The surface that the binder covers on this bacterial YbhB/YbcL family Raf kinase inhibitor-like protein is made largely of loops. It includes a hydrophobic patch around a tryptophan, a loop bearing two adjacent arginines, and several small polar side chains.

Target sequence: MELKSSAFANVKPIPTKHANTGVSGGQNVSIPLEWSDTPAETKSFALAIVDRHPIANNWVHWFVINIPPTTTMLAEGASRTNKMPPSAKELSNTFGSLGYGGPQPPRRSGPHDYEVTLYALNVDNLSLGANTSLSAFEKAIAGKVLASAKMVGTFER

The starting design is a helical minibinder of 67 residues: NELIKELKEVILEAQDLKNFFKIKVRFMKKLGQNVEEPKKIFREHIKPIIKRKKEVIKEIEEVIKKL

Predicted structure:
């Protein structure tokens, strides 16, 4: 299973337009994503974008569940629009809002790694509320993951 | 003018770190989560950085005062 973005290559900077509005030039536009070579048994996908920098301590930037198994991409700027796949549910990010919250690292804290993980699941539905924690999500998918794919975008200010 | 620019940047850096922690704790409390781990990370990794930045702010302000 392969995951990529047309906006940035793995371990390369995320363009500023995808940063949060508190960043100069940030427009909070969700990143475009596409994936391939998924398990045939896949019944749904889940997506998490997490800042792994020690001071962020697993800050969730995007949390999406119940993505249909026929879905192969998320369009640029899809978050909170009708361009999200049918049945897909966006959960709260650590900023406290639903959907995509772009990078907004502390000034001069060095580059932050934004880990994008796609999970192919053997269930068609996760019953998770909007305010699901990262650890609760990880518990809910335990034993249900057929495959996962990961890429990293970087950002600093 | 360069010293004033650096002072403004250091102030913003300290504010960013404080806000980052406050937002995280507020969200975890909203989720009913135990906030001891983020508090430990703050005490051990973030608070020392903020303290050093406050010392730099004080040093820059003293230099400006003498100009």
């Amino acid at each position: 299973m392969e995951l990529k973005s047309s906006a940035f290559a793995n371990v390369k900077p995320i363009p500023t337009k995808h940063a949060n509005t508190g960043v100069s030039g940030g427009q909070n536009v969700s990143i475009p994503l596409e994936w391939s070579d998924t398990p045939a048994e896949t019944k749904s996908f889940a997506l998490a974008i997490v800042d792994r920098h020690p001071i962020a301590n697993n800050w969730v930037h995007w949390f999406v569940i119940n993505i249909p198994p026929t879905t192969t991409m998320l369009a640029e700027g899809a978050s909170r629009t009708n361009k999200m796949p049918p049945s897909a549910k966006e959960l709260s990010n650590t900023f406290g809002s639903l959907g995509y919250g772009g990078p907004q690292p502390p000034r001069r804290s060095g580059p932050h790694d934004y880990e994008v993980t796609l999970y192919a699941l053997n269930v068609d539905n996760l019953s998770l509320g909007a305010n699901t924690s990262l650890s609760a999500f990880e518990k809910a998918i335990a034993g249900k993951v057929l495959a996962s794919a990961k890429m990293v975008g970087t950002f600093e200010r | 003018n360069e010293l004033i620019k650096e002072l403004k940047e250091v102030i913003l850096e300290a504010q960013d770190l404080k806000n980052f922690f406050k937002i995280k704790v507020r969200f975890m409390k909203k989720l009913g989560q135990n906030v001891e781990e983020p508090k430990k990370i703050f005490r051990e990794h973030i608070k020392p950085i903020i303290k050093r930045k406050k010392e730099v702010i004080k040093e820059i302000e003293e230099v400006i005062k003498k100009l």

Its first helix supplies most of the interface, running from the target's Arg107 and Arg108, across Ile55, Trp59 and Pro106, to Asn131 and Ser133. Its second helix touches the target's Ile55 and Asn57. Of the residues named here, those numbered below 50 belong to the binder and the rest to the target. All structures and binding effects are computed, and none is measured. Each variant is made from the best design so far, the incumbent.

The first variant, E9K/L12T, has weaker predicted binding than the starting design. In the first helix, Glu9 lies at the fringe of the target's arginine pair and Leu12 rests against Arg107. The variant cannot be placed reliably, but a positive charge near the arginines and a smaller hydrophobic side chain are both plausible liabilities.

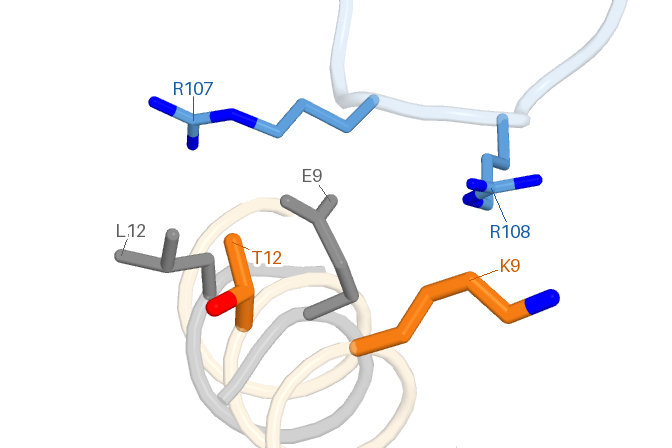
E9K/L12T beside Arg107 and Arg108, with old side chains in gray, new ones in orange and target residues in blue. Throughout, dashed lines are the polar contacts of just the one model drawn; some don't hold up in repeat predictions, and the text doesn't count them.

With K24D/K30I/E37D, predicted binding is greatly reduced. Lys24, in the first helix, hydrogen-bonds to the target backbone at Ala56 and Asn57 and lies against Trp59, whereas Lys30 and Glu37 only graze the target. No dependable complex emerges. Aspartate is short and cannot donate those hydrogen bonds, making K24D the likeliest cause, although it is not isolated.

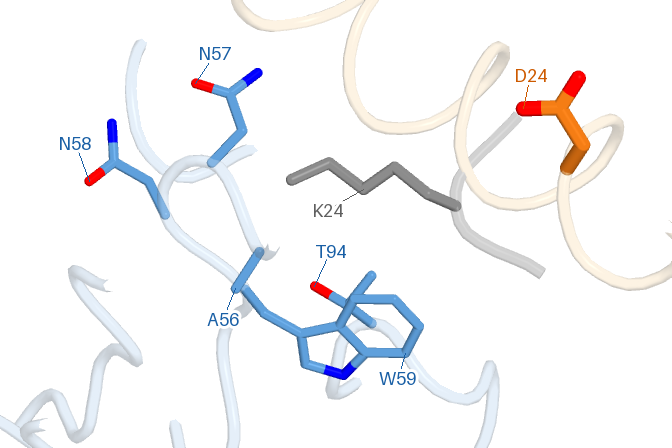
K24D, laid onto the earlier design's pose, with target Ala56, Asn57 and Trp59.

E6W/E13L/Q33D scores below the incumbent. Glu6 and Glu13 both form salt bridges with the target's Arg108, and Gln33, in the loop after the first helix, hydrogen-bonds to Ser133. The variant's binding mode is uncertain, but neither tryptophan nor leucine can offset an arginine's charge.

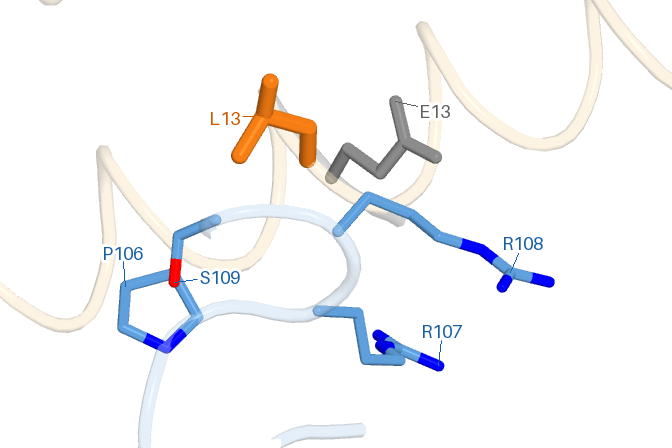
E13L beside the target loop from Pro106 to Ser109.

E13Y/K24Y is predicted to diminish binding sharply. The tyrosines replace an acid paired with Arg108 and the amine that reaches the backbone of Ala56 and Asn57. The model finds no convincing placement, suggesting that the rings do not make up for these polar interactions.

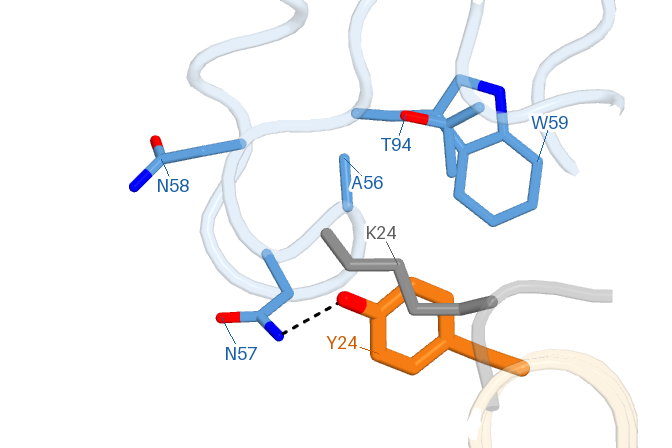
K24Y with target Ala56, Asn57, Trp59 and Thr94.

For F20W/L31Q, predicted binding is weaker. Phe20 sits midway along the first helix, against the target's Ile55, Ala56, Trp59 and Pro106. Tryptophan keeps these partners, reaches Pro105 and His112, and hydrogen-bonds to the Gln104 backbone, while Gln31 bonds to the backbone of Asn131 and Thr132. The binder's Ile46 loses Ile55, but the contacts, mostly gains, do not readily explain the result.

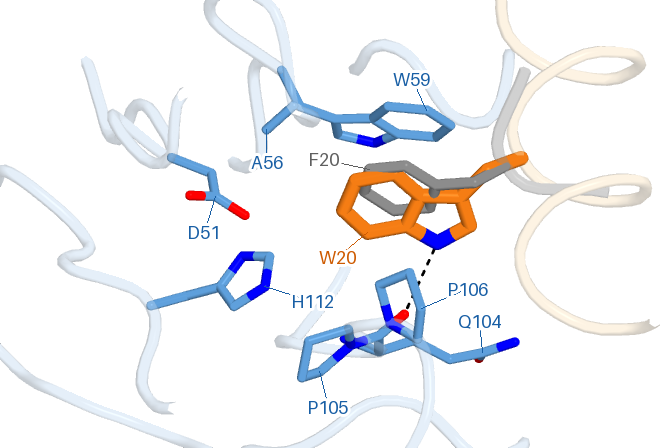
F20W among target Trp59, Gln104, Pro106 and His112.

By the model, F20Q/K30L/E37D is far less likely to bind. Positions 30 and 37 are peripheral, whereas Phe20 covers the hydrophobic patch. Without a trustworthy structure the cause can only be inferred, but a polar amide seems a poor substitute for that ring.

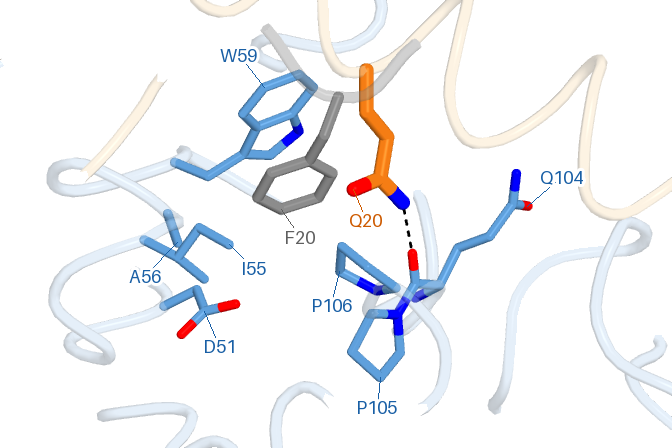
F20Q with target Ile55, Ala56, Trp59 and Pro106.

E13D/F27V leaves predicted binding essentially unchanged, and the incumbent stays. Asp13 preserves the salt bridge to Arg108. Phe27, late in the first helix, lies on the target's Ser92, Asn93, Thr94 and Gly96, and valine settles on Thr94, Phe95 and Gly96 as nearby contacts rearrange. Keeping an acid at one site and a hydrophobic group at the other appears to suffice.

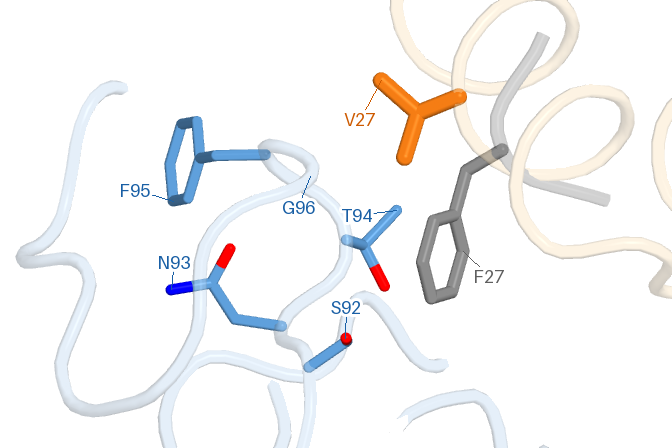
F27V against the target loop from Ser92 to Gly96.

L12V/F20L/I46V scores far below the incumbent. Each change shrinks a hydrophobic side chain that meets the target: Leu12 at Arg107, Phe20 at the Trp59 patch, and the second helix's Ile46 at Ile55. No reliable arrangement is found, perhaps because the smaller residues together leave the interface underfilled.

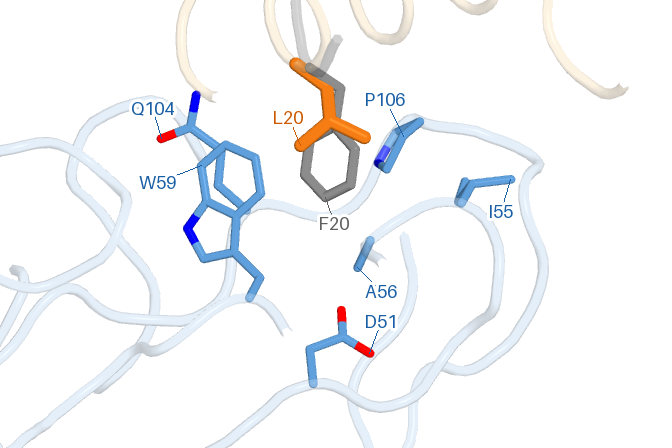
F20L with target Ile55, Ala56, Trp59 and Pro106.

P38E/H45Q is predicted to boost binding greatly and becomes the incumbent. Both changes lie in the second helix. Pro38 only brushes the target's Asn57, whereas Glu38 hydrogen-bonds to it, and Gln45 lightly touches Pro54 and Ile55 where His45 has no lasting contact. The binder's Lys24 also gains Thr94, while Leu31 loses Ser133. The new bond, the removal of a helical proline or the replacement of histidine could each contribute.

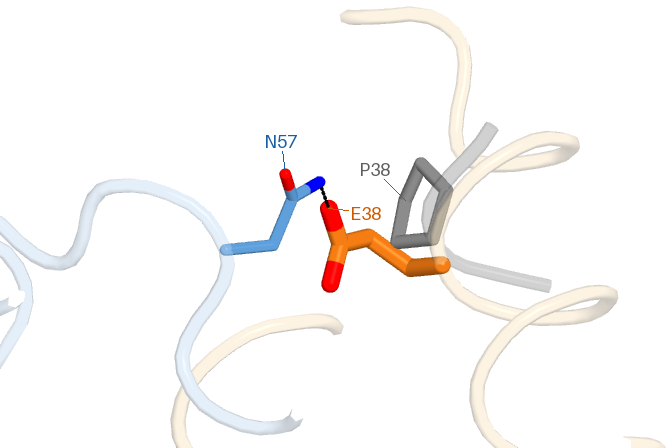
P38E beside target Asn57.

On this background, D16W/L17V/F27T makes predicted binding much weaker. Asp16, in the first helix, forms salt bridges with the target's Arg107 and Arg157 and hydrogen-bonds to the Arg107 backbone. Leu17 meets Pro106, and Phe27 covers the Thr94 loop. The variant has no well-defined placement, and losing the aspartate's network is a likely reason, though all three changes may matter.

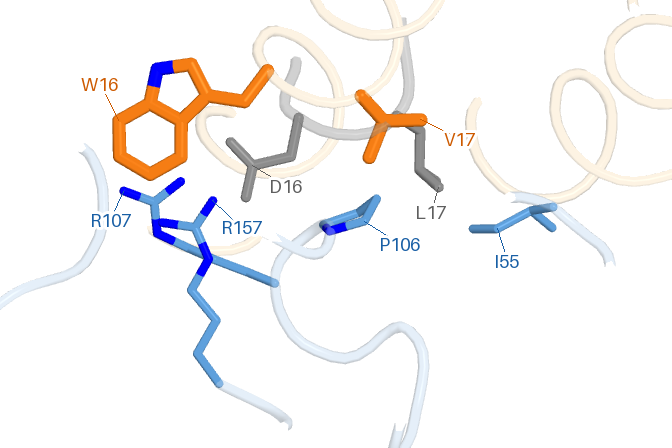
D16W/L17V, laid onto the earlier design's pose, with target Ile55, Pro106, Arg107 and Arg157.

Predicted binding is reduced by K24R/F27Q/Q45K. Arg24 retains the backbone hydrogen bonds but leans on Asn57, which the binder's Ile41 no longer touches. Gln27 keeps only Thr94 of the phenylalanine's partners, and Lys45 makes no persistent contact. Leu17 also loses Pro106, so thinner packing may account for the decline.

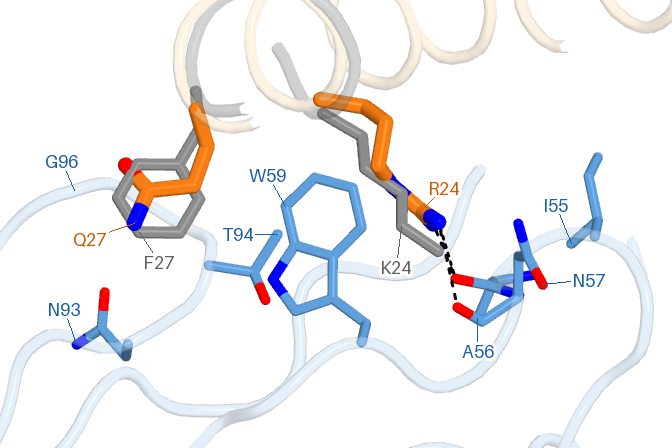
K24R/F27Q with target Asn57, Trp59, Thr94 and Gly96.

L12K/K24R is much less likely to bind, according to the model. Lys12 still lies along the target's Arg107, but now brings a like charge close to it. Arg24 again presses on Asn57 while Ile41 loses that contact. Repulsion and the bulkier guanidinium group may both carry a cost.

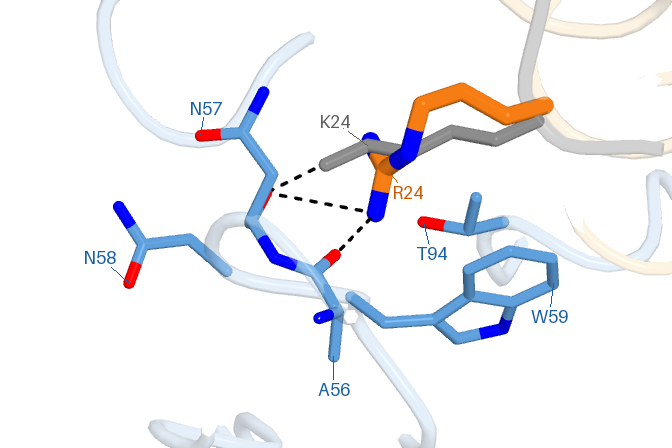
K24R with target Ala56, Asn57, Trp59 and Thr94.

Q33E/E38P/Q45N scores above the incumbent and replaces it. In the binder's loop, Glu33 hydrogen-bonds to Ser133, which the outgoing incumbent's Gln33 scarcely reaches. Restoring Pro38 gives up the bond to Asn57, and Asn45 only skims Ile55. Elsewhere, Glu6 and Glu9 engage Arg108 and Phe21 meets Ile55, while Glu13 loses Arg107, Lys24 loses Thr94 and Ile46 loses Ile55. No single change can be credited, but Glu38 is evidently dispensable here, which hints that replacing His45 mattered in the earlier gain.

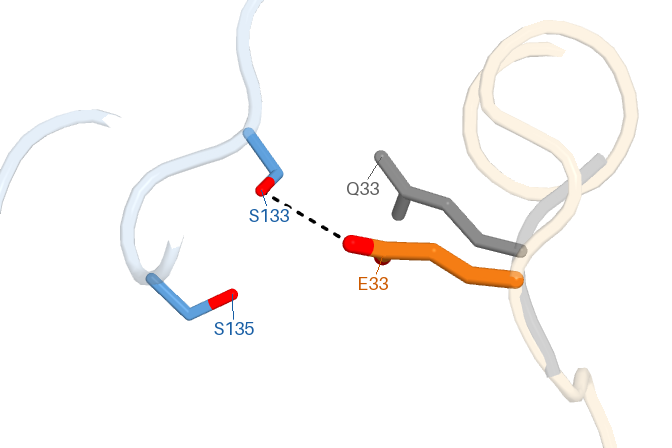
Q33E beside target Ser133 and Ser135.

With K24R/P38E, predicted binding is far weaker than for the new incumbent. Glu38 recovers its hydrogen bond to Asn57, and Arg24 presses against the same target residue, while the binder's Phe21 and Ile41 both lose Ile55. Crowding around Asn57 may disturb the neighbouring hydrophobic packing.

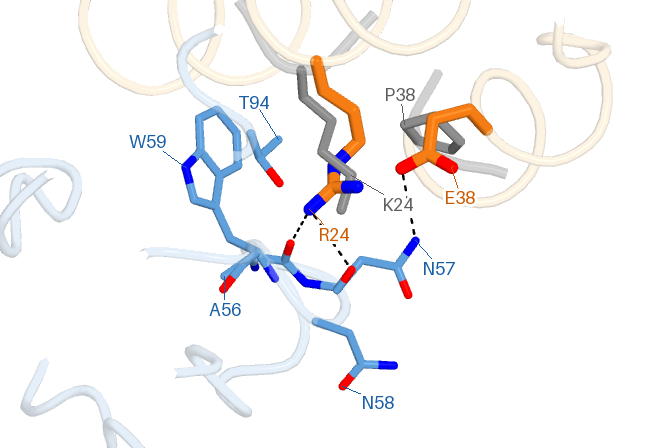
K24R/P38E with target Ala56, Asn57 and Trp59.

K24R/P48A is predicted to diminish binding. Position 48, in the second helix, has no stable contact as either residue. Arg24 adds packing against Asn57 and Thr94 but loses the hydrogen bond to the Ala56 backbone. This suggests that lysine fits the site better, although an effect of Ala48 on the helix cannot be excluded.

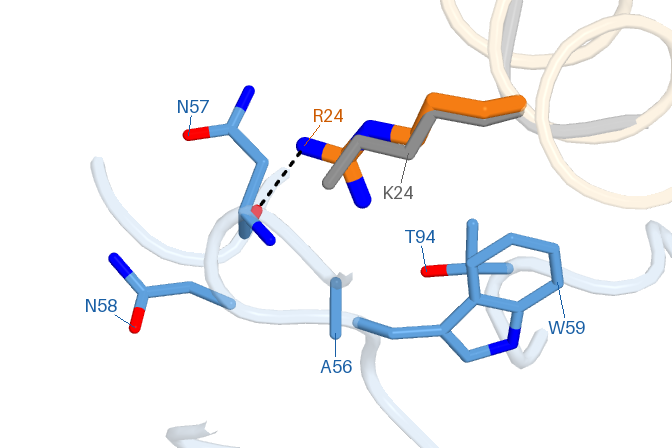
K24R beside target Ala56, Asn57, Trp59 and Thr94.

F20W/K24R greatly reduces predicted binding. Trp20 again reaches Gln104, Pro105 and His112, and Arg24 keeps the backbone bonds while adding packing on Asn57 and Thr94. However, Phe21 and Ile41 lose Ile55, and Asp16 no longer packs against Arg107. The larger side chains may gain their own contacts at the expense of their neighbours' fit.

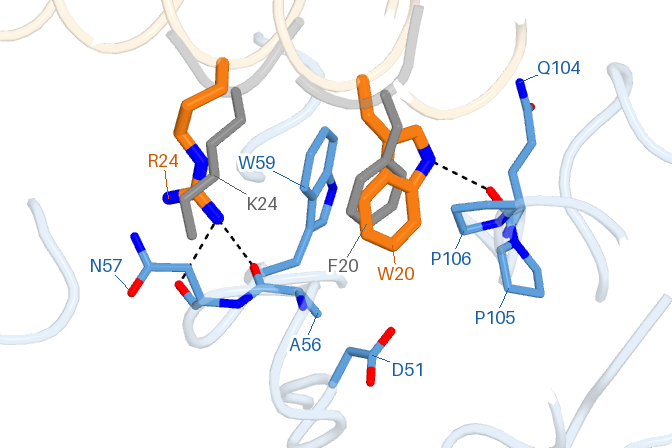
F20W/K24R with target Asn57, Trp59, Gln104 and Pro106.

D16I/E33Y scores far below the incumbent. Isoleucine cannot reproduce the salt bridges from Asp16 to Arg107 and Arg157, and tyrosine replaces the carboxylate bonded to Ser133. The model settles on no clear complex, consistent with a loss of polar anchoring at two separate sites.

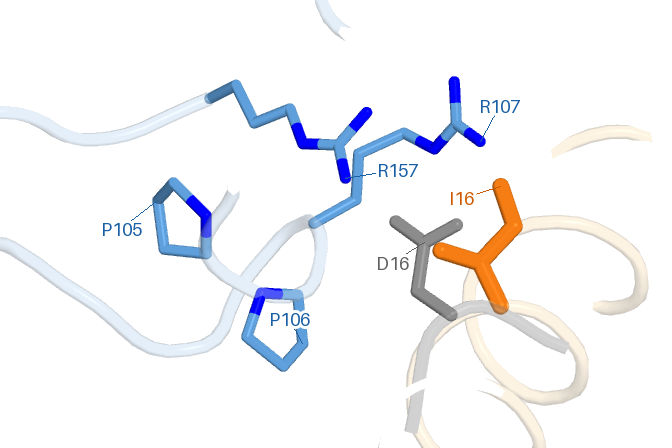
D16I, laid onto the earlier design's pose, with target Pro106, Arg107 and Arg157.

For D16W/F21Y, predicted binding is much weaker. A bulky neutral ring replaces the aspartate, and a hydroxyl is added to the ring that meets the target's Ile55. The variant cannot be positioned with confidence. Every variant lacking Asp16 fares this poorly, which implicates that residue even though it is never changed alone.

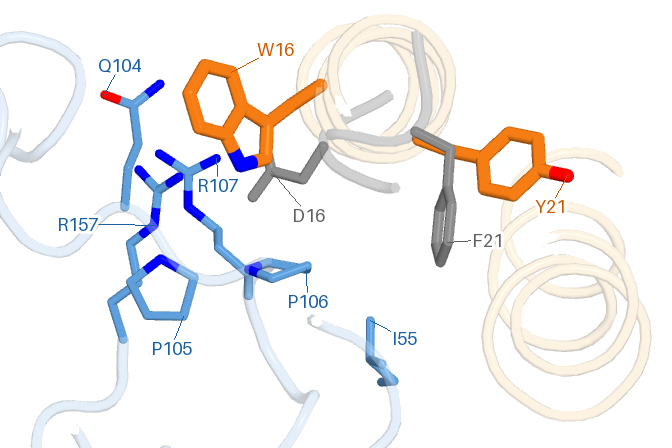
D16W/F21Y with target Ile55, Pro106, Arg107 and Arg157.

The best design overall is the incumbent produced by Q33E/E38P/Q45N, and its predicted binding is far stronger than that of the starting design. Because position 38 returns to proline, it differs from the start only by Q33E/H45N.

Final sequence: NELIKELKEVILEAQDLKNFFKIKVRFMKKLGENVEEPKKIFRENIKPIIKRKKEVIKEIEEVIKKL

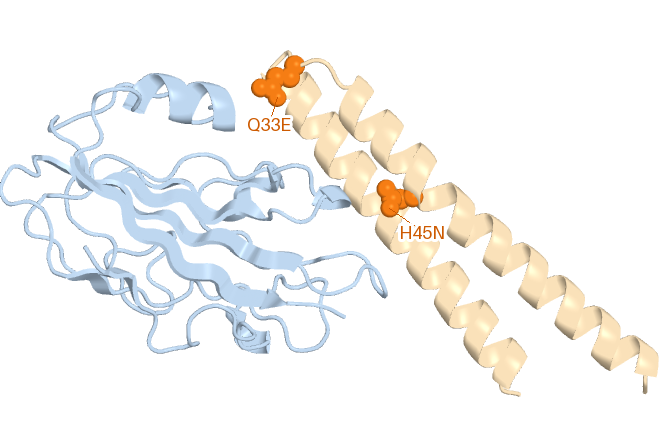
The final complex, with the target in pale blue, the binder in pale orange and side chains that differ from the start as orange spheres.

The predictions favor a binder whose first helix presents acids to the target's arginines and hydrophobic groups to the patch around Trp59. Asp16 pairs with Arg107 and Arg157, and acids at positions 6 and 13 pair with Arg108, with aspartate apparently tolerated at 13. Phenylalanine is the preferred residue among those tried at position 20, flanked by Leu17, Phe21 and Ile23, and lysine at 24 suits the backbone of Ala56 and Asn57. Position 27 appears to need a hydrophobic side chain, phenylalanine or valine, against the Thr94 loop. At the margins, the best design has glutamate at 33 facing Ser133, Ile41 on Ile55 and Asn57, and a neutral amide at 45.

The predictions disfavor positive charge near the arginine loop, removal of the acids that face it, and replacement of Phe20 or Lys24, even by the similar tryptophan or arginine. These preferences are inferred from combined changes, and they suggest that additional contacts are of little value when they disturb packing already in place.